# Fitting a minibinder to a charged, partly greasy site on a KOW domain protein

The problem at this site is mixed chemistry. Acidic and basic side chains sit among aromatic ones and exposed strand backbone, and an acidic tail carries a few hydrophobic residues. A binder has to cover the greasy parts while finding partners for the polar groups it buries.

The target is a KOW domain-containing protein from Endozoicomonas: MNYRDILETLKNASAFDLYRLSCAIDREMDRPEHIVSVQRQIRPGQIIRYFDGSTNREFEARVTKFGRTRLHVEHIEDGRRWRIPYYMVNLGGVDVSVSQHDKNKVITANDLSIGQPIGFYDRENQERSGVVERINQKSVSVRTETGRWRVAYCYLFPLIEGDTFEVAELISAEDNELP

The starting binder has 74 residues and three helices: MTNEEKKALLEKLLKYLRRRKKRAKYRVSEDNFDHVIEIMKALGMNPDEDADFGDLVDELIDKVLELIAKIDSQ

Backbone model:
């Protein structure tokens, strides 16, 4: 498979073509045969490489456990533990060179909540983070340690690992008899 | 907490879970997996800690919707 030729073809595809391709890809990725195929090619304790699309990075990790739908791994660099879908494992040594950042992944107002941690790019294209303070029609106000920023939606990116819910609020509410 | 306050908390949780669901195809750290398990246990559920993360998030979403509906029926 020539990955770069496929990506170039996708740049010229219609939105409908992209939608149909997305549906077909999802169907193929969900086939349980892929889980078995990957499991046969790796062993517990083996060091593998995998690609994480959410960070657009490849990682080196040790296999710790074969889960039913996800591979349990421990990162070589920092020892953090993750559960990754089996399709993320790069068994063939595919070149996953990071392409230029593009802004085609759009966050909309419906994706956001006030108080949510959020990332954004500043005018110098540097990554910054803060907390969503106001959700406006054309922009989002983000509170940071250095002040308040007004950020157009196209410059926003999610902070997946930093987006948590305070369990203590549930414990306090349970003491007050949540229904 | 008043029912209005309970519902607001549950709606905040629901929005959080829907963001998690959108990313269910991606990797999840053990910390975030355990966090979802902790939320489920706080709501009195008995989650299967070997289940798929996406399925757990779906189950939790269903529970939160059930709790919101129960408040609305009062």
């Amino acid at each position: 498979m020539n990955y770069r030729d496929i990506l170039e073809t996708l740049k010229n595809a219609s939105a409908f073509d992209l939608y149909r391709l997305s549906c077909a890809i999802d169907r193929e990725m969900d086939r349980p045969e892929h889980i078995v195929s990957v499991q046969r090619q790796i062993r517990p304790g083996q060091i593998i490489r995998y690609f994480d699309g959410s960070t657009n990075r490849e990682f080196e990790a040790r296999v710790t456990k074969f889960g039913r739908t996800r591979l349990h791994v421990e990162h070589i660099e920092d020892g953090r533990r993750w559960r990754i879908p089996y399709y993320m494992v790069n068994l063939g040594g595919v070149d996953v060179s990071v392409s230029q950042h593009d802004k085609n992944k759009v966050i909309t107002a419906n994706d956001l909540s006030i108080g949510q941690p959020i990332g954004f790019y500043d005018r110098e294209n540097q990554e910054r983070s803060g907390v969503v303070e106001r959700i406006n029609q054309k922009s989002v106000s983000v509170r940071t340690e250095t002040g308040r920023w007004r950020v157009a939606y196209c410059y926003l990116f999610p902070l997946i690992e930093g987006d948590t819910f305070e369990v203590a609020e549930l414990i306090s509410a349970e003491d007050n008899e949540l229904p | 907490m008043t029912n209005e306050e309970k519902k607001a908390l549950l709606e905040k949780l629901l929005k959080y879970l829907r963001r998690r669901k959108k990313r269910a195809k991606y990797r999840v750290s053990e910390d975030n997996f355990d966090h979802v398990i902790e939320i489920m246990k706080a709501l009195g559920m008995n989650p299967d800690e070997d289940a798929d993360f996406g399925d757990l998030v779906d189950e939790l979403i269903d529970k939160v919707l059930e709790l919101i509906a129960k408040i609305d029926s009062q």

Every structure and binding outcome here is computed, not measured. Each design is compared with the parent sequence, meaning the best one up to that point, and its changes carry forward only if it improves on that parent.

## Helix 1 and the loop that follows it

As a result of Y16I+D50E, predicted affinity decreases. The binder's Y16 lies against target D163, T164 and F165, whereas isoleucine finds no lasting partner and the binder shifts position. E50 keeps the salt bridge to target K65 and adds a backbone hydrogen bond to R68. Losing the ring is the likelier cause, though the changes are not separated.

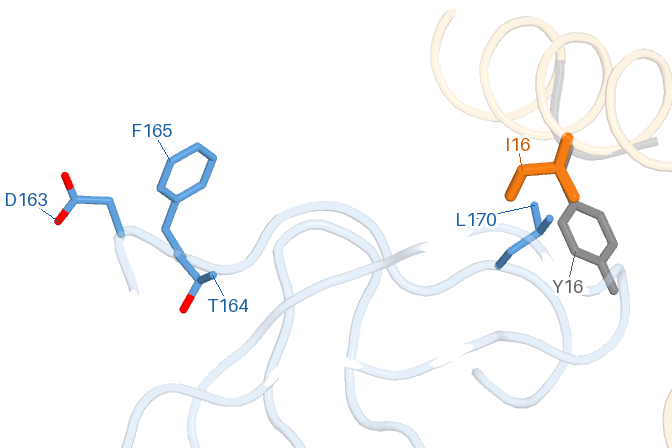
Y16I beside target D163, T164, F165 and L170, with the old side chain gray, the new one orange and target residues blue. These views use one predicted model apiece and draw its polar contacts as dashes; the text counts only contacts that most of the models share.

Per the run, R27D appears to compromise predicted binding severely. The binder's loop residue R27 forms a salt bridge with target D52, hydrogen-bonds to Y50 and rests against F59, W82 and I84. With aspartate, no reliable complex emerges. A short acid probably cannot fill this space and would repel D52.

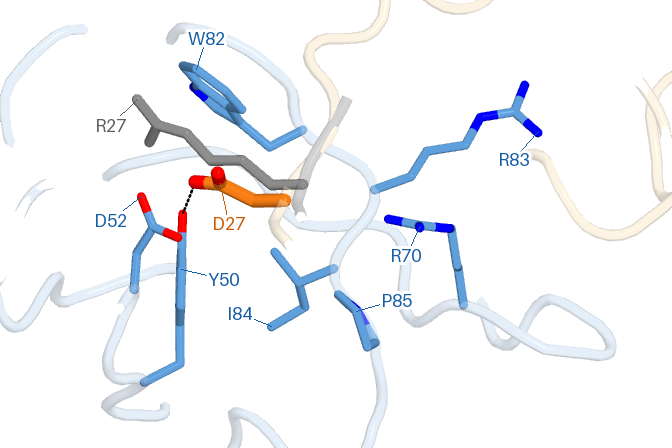
R27D with target Y50, D52, R70, W82, R83, I84 and P85.

With M1Q+Y16F, this binder is predicted to grip the target about the same. Q1 still touches target A173 but lets go of N176. F16 covers the same D163 to F165 stretch as tyrosine, which suggests that the ring matters more than its hydroxyl.

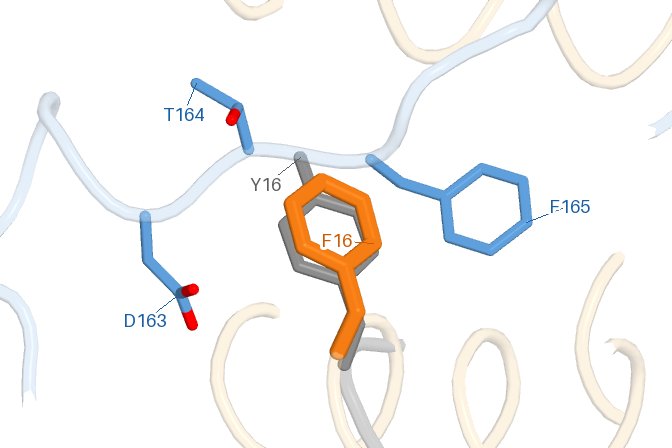
Y16F with target D163, T164 and F165.

## Helix 2 and the loop leading into it

If D31G+F33W is applied to the binder, predicted binding goes up. D31, near the start of helix 2, has no lasting target contact, but glycine makes a backbone-to-backbone hydrogen bond with target E124. The larger ring of W33 keeps the contact with target R83 and also reaches R70, and aromatic faces generally suit arginine. Either change could contribute, and both enter the parent sequence.

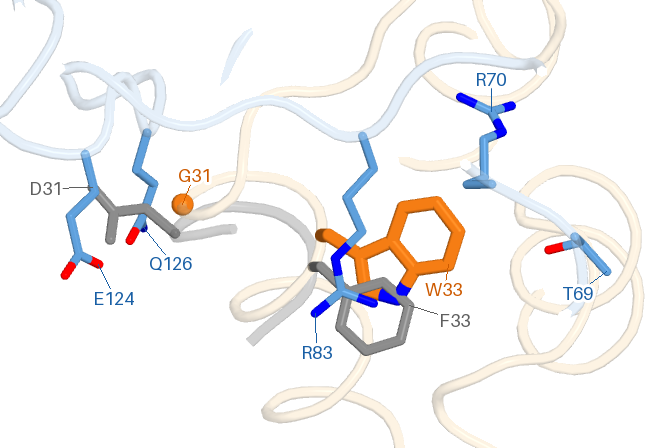
F33W and D31G with target T69, R70, R83, E124 and Q126.

As a result of R27D+E30Q, computed affinity falls sharply. The model cannot place the binder reliably. In the parent, R27 pairs with target D52, while E30 binds the backbone of R81 and forms a salt bridge with R83. R27D is already very damaging alone, so this says little about glutamine at 30.

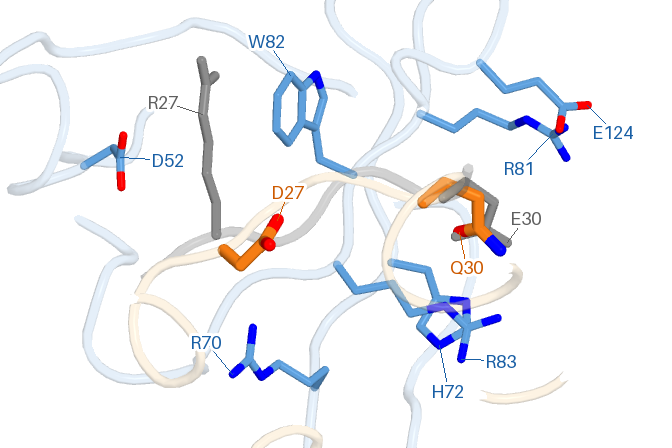
R27D and E30Q, overlaid on the parent's pose, with target D52, R70, H72, R81, W82, R83 and E124.

Per the run, R20Y+E30D appears to be neutral for predicted binding. In helix 1, R20 has a salt bridge to target E127 and a hydrogen bond to the D163 backbone. Tyrosine instead leans on E127 and hydrogen-bonds to it, while the binder's R19 picks up the salt bridge, perhaps compensating. D30 keeps glutamate's contacts with R81 and R83.

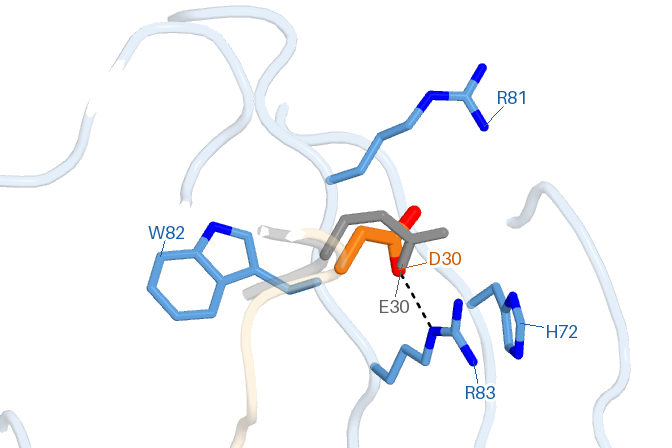
E30D with target H72, R81, W82 and R83.

With A24F+K25S, the modelled binder grips the target worse. Loop position 24 keeps its backbone hydrogen bond to target R70, but the new ring finds no partner. S25 loses the backbone bond that K25 makes to Y87 and only grazes the target. The loop may sit less well, though neither change can be singled out.

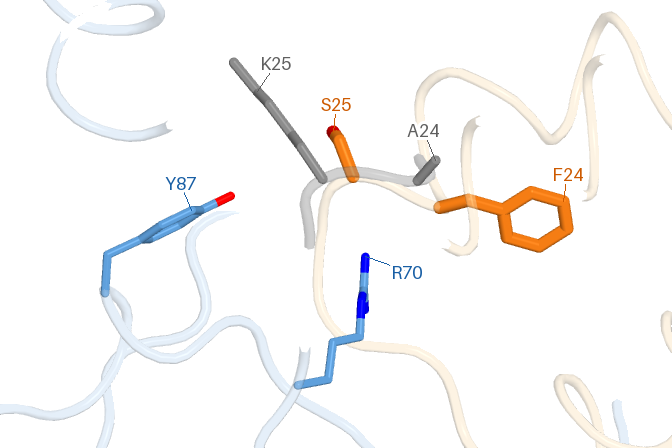
K25S and A24F with target R70 and Y87.

If R23K+Y26K+H35N is applied, binding is expected to rise. K23 gives up arginine's salt bridge to target E127. K26 keeps the backbone bond to R70 but loses tyrosine's contacts with G53, S54 and M88. N35 retains hydrogen bonds to Q126 and the F165 backbone while leaving V167.

These local losses do not explain the gain. Contacts appearing elsewhere may help, including binder K25 with target D30 and binder R27 with target I84. All three changes join the parent sequence, with no individual credit.

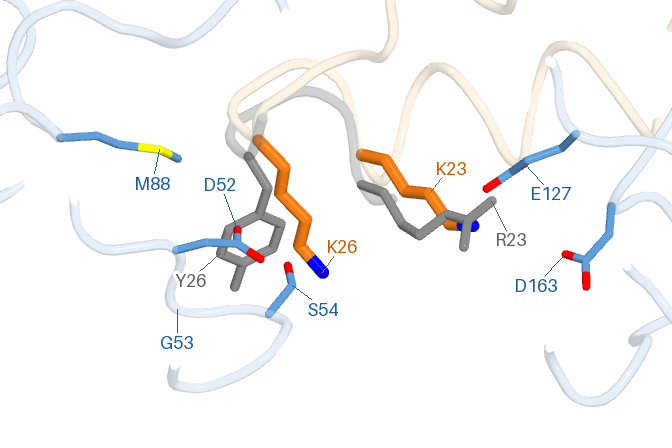
Y26K and R23K with target D52, G53, S54, M88, E127 and D163.

## Where helices 1 and 2 meet the target

As a result of L13I, modelled affinity decreases. L13 in helix 1 sits against target F165, whereas isoleucine only brushes E174, and the binder's L9 and K12 lose F165 too. Branching closer to the backbone probably changes the shape enough to loosen this patch.

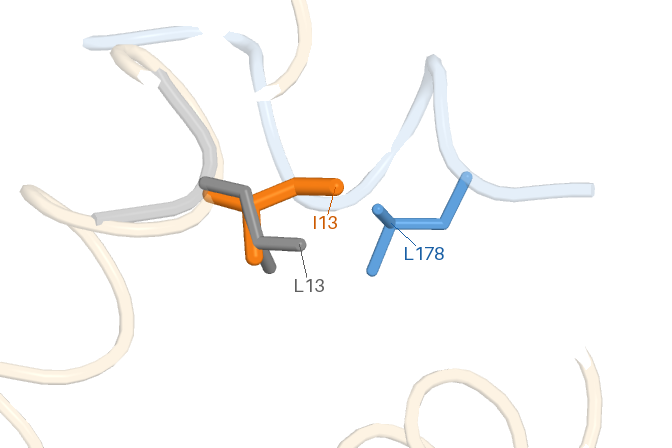
L13I with target L178, the old binder overlaid on the new pose.

Per the run, G31D appears to weaken predicted binding greatly. Restoring aspartate removes the backbone bond to target E124, and the binder's S29 loses its hold on N125. The side chain may crowd this close approach or be repelled by E124. This single reversal shows that glycine matters in the current parent.

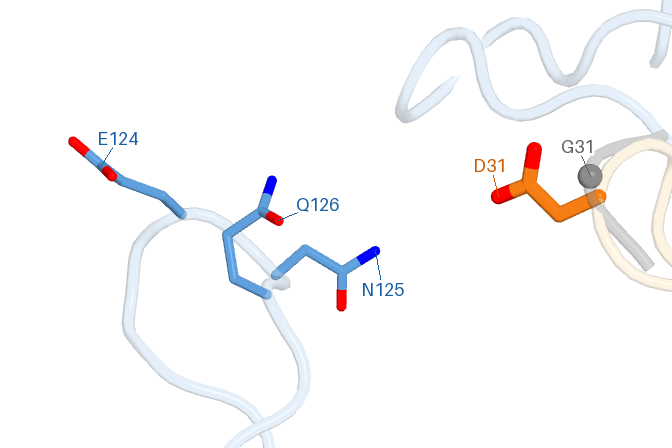
G31D with target E124, N125 and Q126.

With L17A, this binder is predicted to grip the target better. Neither leucine nor alanine at this helix 1 position keeps a target contact. The binder's K23 gains a salt bridge to target D163, while minor contacts elsewhere disappear. A smaller side chain might let the helix settle differently, but the contacts give no firm explanation. L17A is carried into the parent sequence.

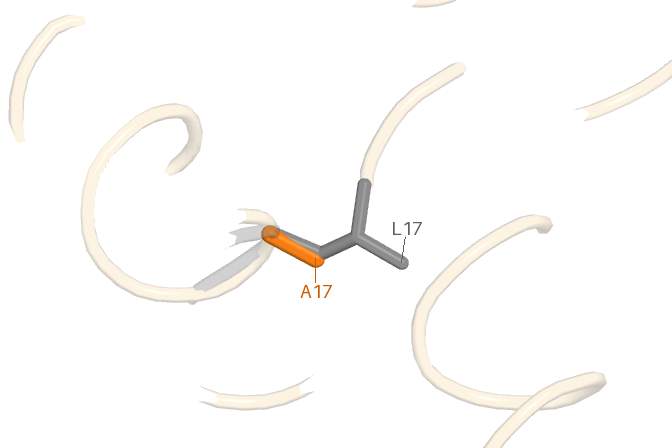
L17A, with no target residue near enough to be drawn.

If L9E+W33I is applied, computed binding drops steeply. No dependable binding arrangement is found. The parent's L9 nestles against target F165, E169 and L170, so glutamate would put a charge beside both greasy residues and another acid. Isoleucine at 33 removes the ring that spans R70 and R83. Either could be responsible.

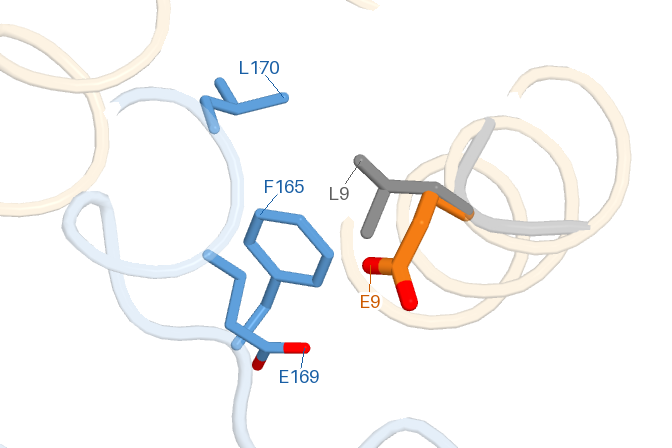
L9E, overlaid on the parent's pose, with target F165, E169 and L170.

## The central loop and the tail-facing side of helix 1

As a result of A24V+S29P, predicted affinity holds. V24 keeps the backbone bond to target R70. P29 loses serine's hydrogen bond to the N125 backbone, but stays against W82 and N125 and adds Y121. The binder's G31 also gains a backbone bond to N125, so the gains and losses may cancel.

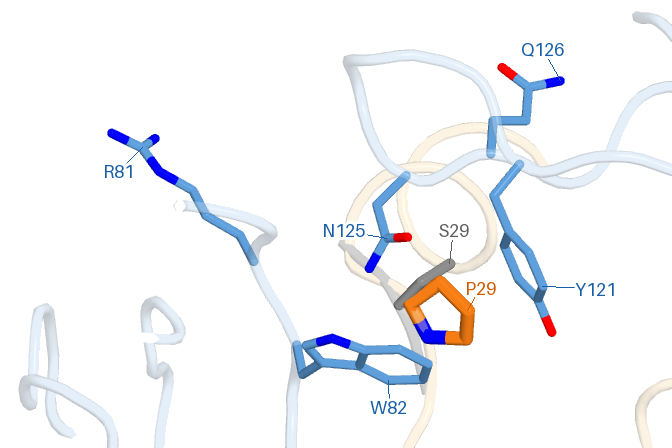
S29P with target R81, W82, Y121, N125 and Q126.

Per the run, R27K+D48E appears to compromise modelled binding badly. Lysine keeps the bonds to target Y50 and D52 but no longer touches F59, and loop residue E48 preserves aspartate's salt bridge to R68. The binder's L9 also loses L170. These modest differences hardly explain so large a drop. Arginine's flat guanidinium group may suit the aromatic surroundings better, but D48E cannot be ruled out.

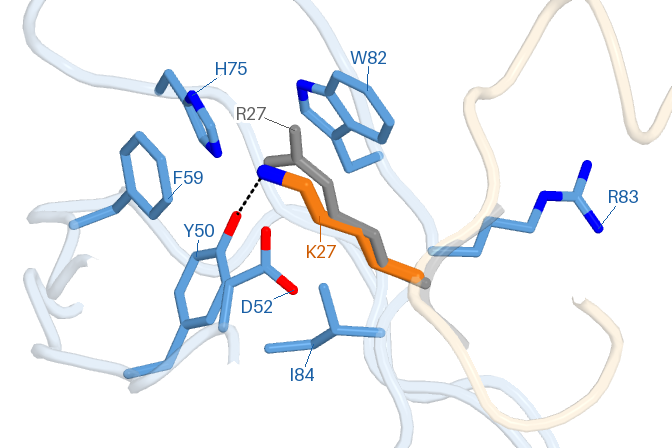
R27K with target Y50, D52, F59, H75, W82, R83 and I84.

With K6L+V28A, the binder's predicted grip is far worse. The model no longer settles on a convincing complex. In the parent, K6 only skims the end of the target's tail, while V28 pairs backbone to backbone with R83. Alanine could make that bond too, but valine favors an extended backbone and may hold the loop in shape. The two changes are not tested apart.

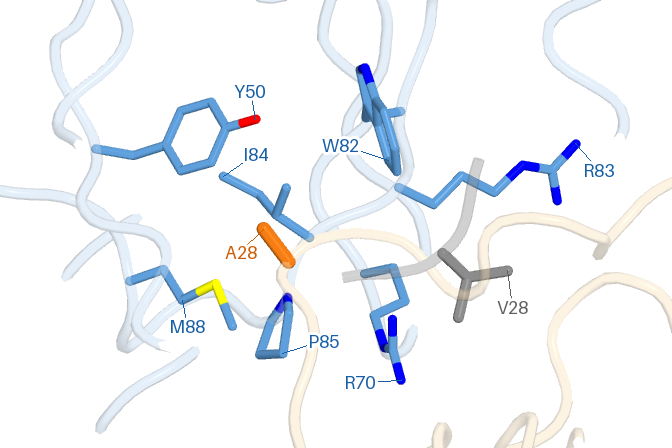
V28A, overlaid on the parent's pose, with target Y50, R70, W82, R83, I84, P85 and M88.

If L13F is applied to the binder, binding is predicted to fall a long way. Phenylalanine loses leucine's contact with target F165, and the binder's L9 comes away from F165, E169 and L170. New salt bridges from R19 and K23 to target E127 do not make up for it. Since isoleucine also loses ground here, the position seems to need leucine's shape as well as its greasiness.

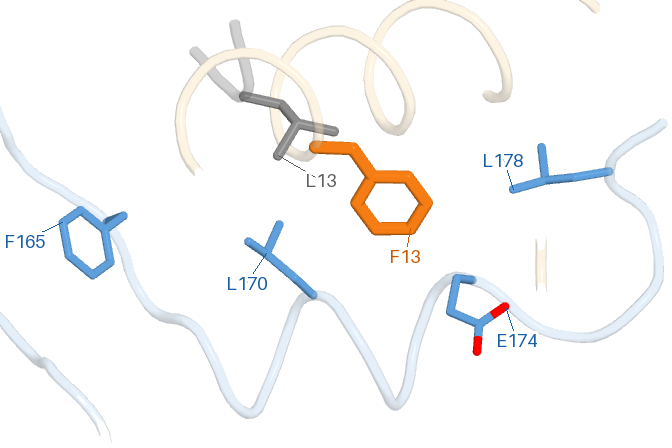
L13F with target F165, L170, E174 and L178.

## What this target wants from a binder

The best design overall carries L17A+R23K+Y26K+D31G+F33W+H35N. It is predicted to bind far better than the starting design, and its interface is modelled with confidence.

Its sequence is: MTNEEKKALLEKLLKYARRRKKKAKKRVSEGNWDNVIEIMKALGMNPDEDADFGDLVDELIDKVLELIAKIDSQ

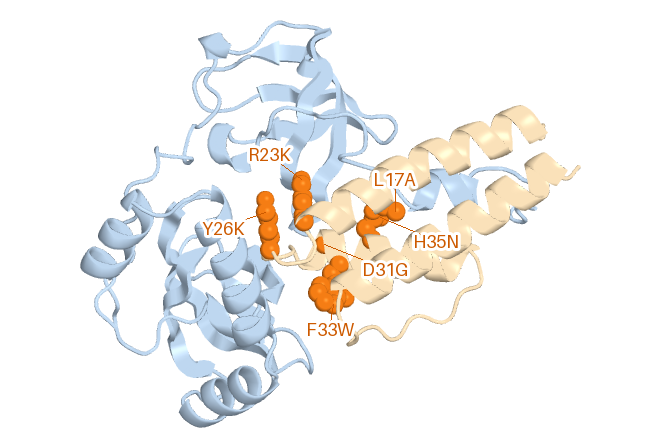
The whole final complex, with the target pale blue, the binder pale orange and side chains that differ from the start as orange spheres.

The predictions favor arginine at binder position 27, paired with target D52 and Y50 and surrounded by F59, W82 and I84. Around it, the binder's backbone does much of the work: positions 24 and 26 bond to target R70, 28 to R83, 30 to R81 and 31 to E124. Glycine at 31 is well supported. Valine at 28 and tryptophan at 33 are sensible to keep, though their evidence comes from combined changes.

For the target's tail, the predictions favor a fitted hydrophobic surface around F165 and L170: leucine at binder position 13, probably leucine at 9 and an aromatic ring at 16, backed by I39, A42 and L43. Basic residues on helix 1 meet the nearby acids, and alanine does better than leucine at 17. Positions 1, 20, 29 and 30 appear to allow some variation.

The clearest things to avoid are aspartate at 27 or 31 and isoleucine or phenylalanine at 13. Even lysine at 27 is suspect, so matching charge or greasiness is not a safe guide unless the shape also fits.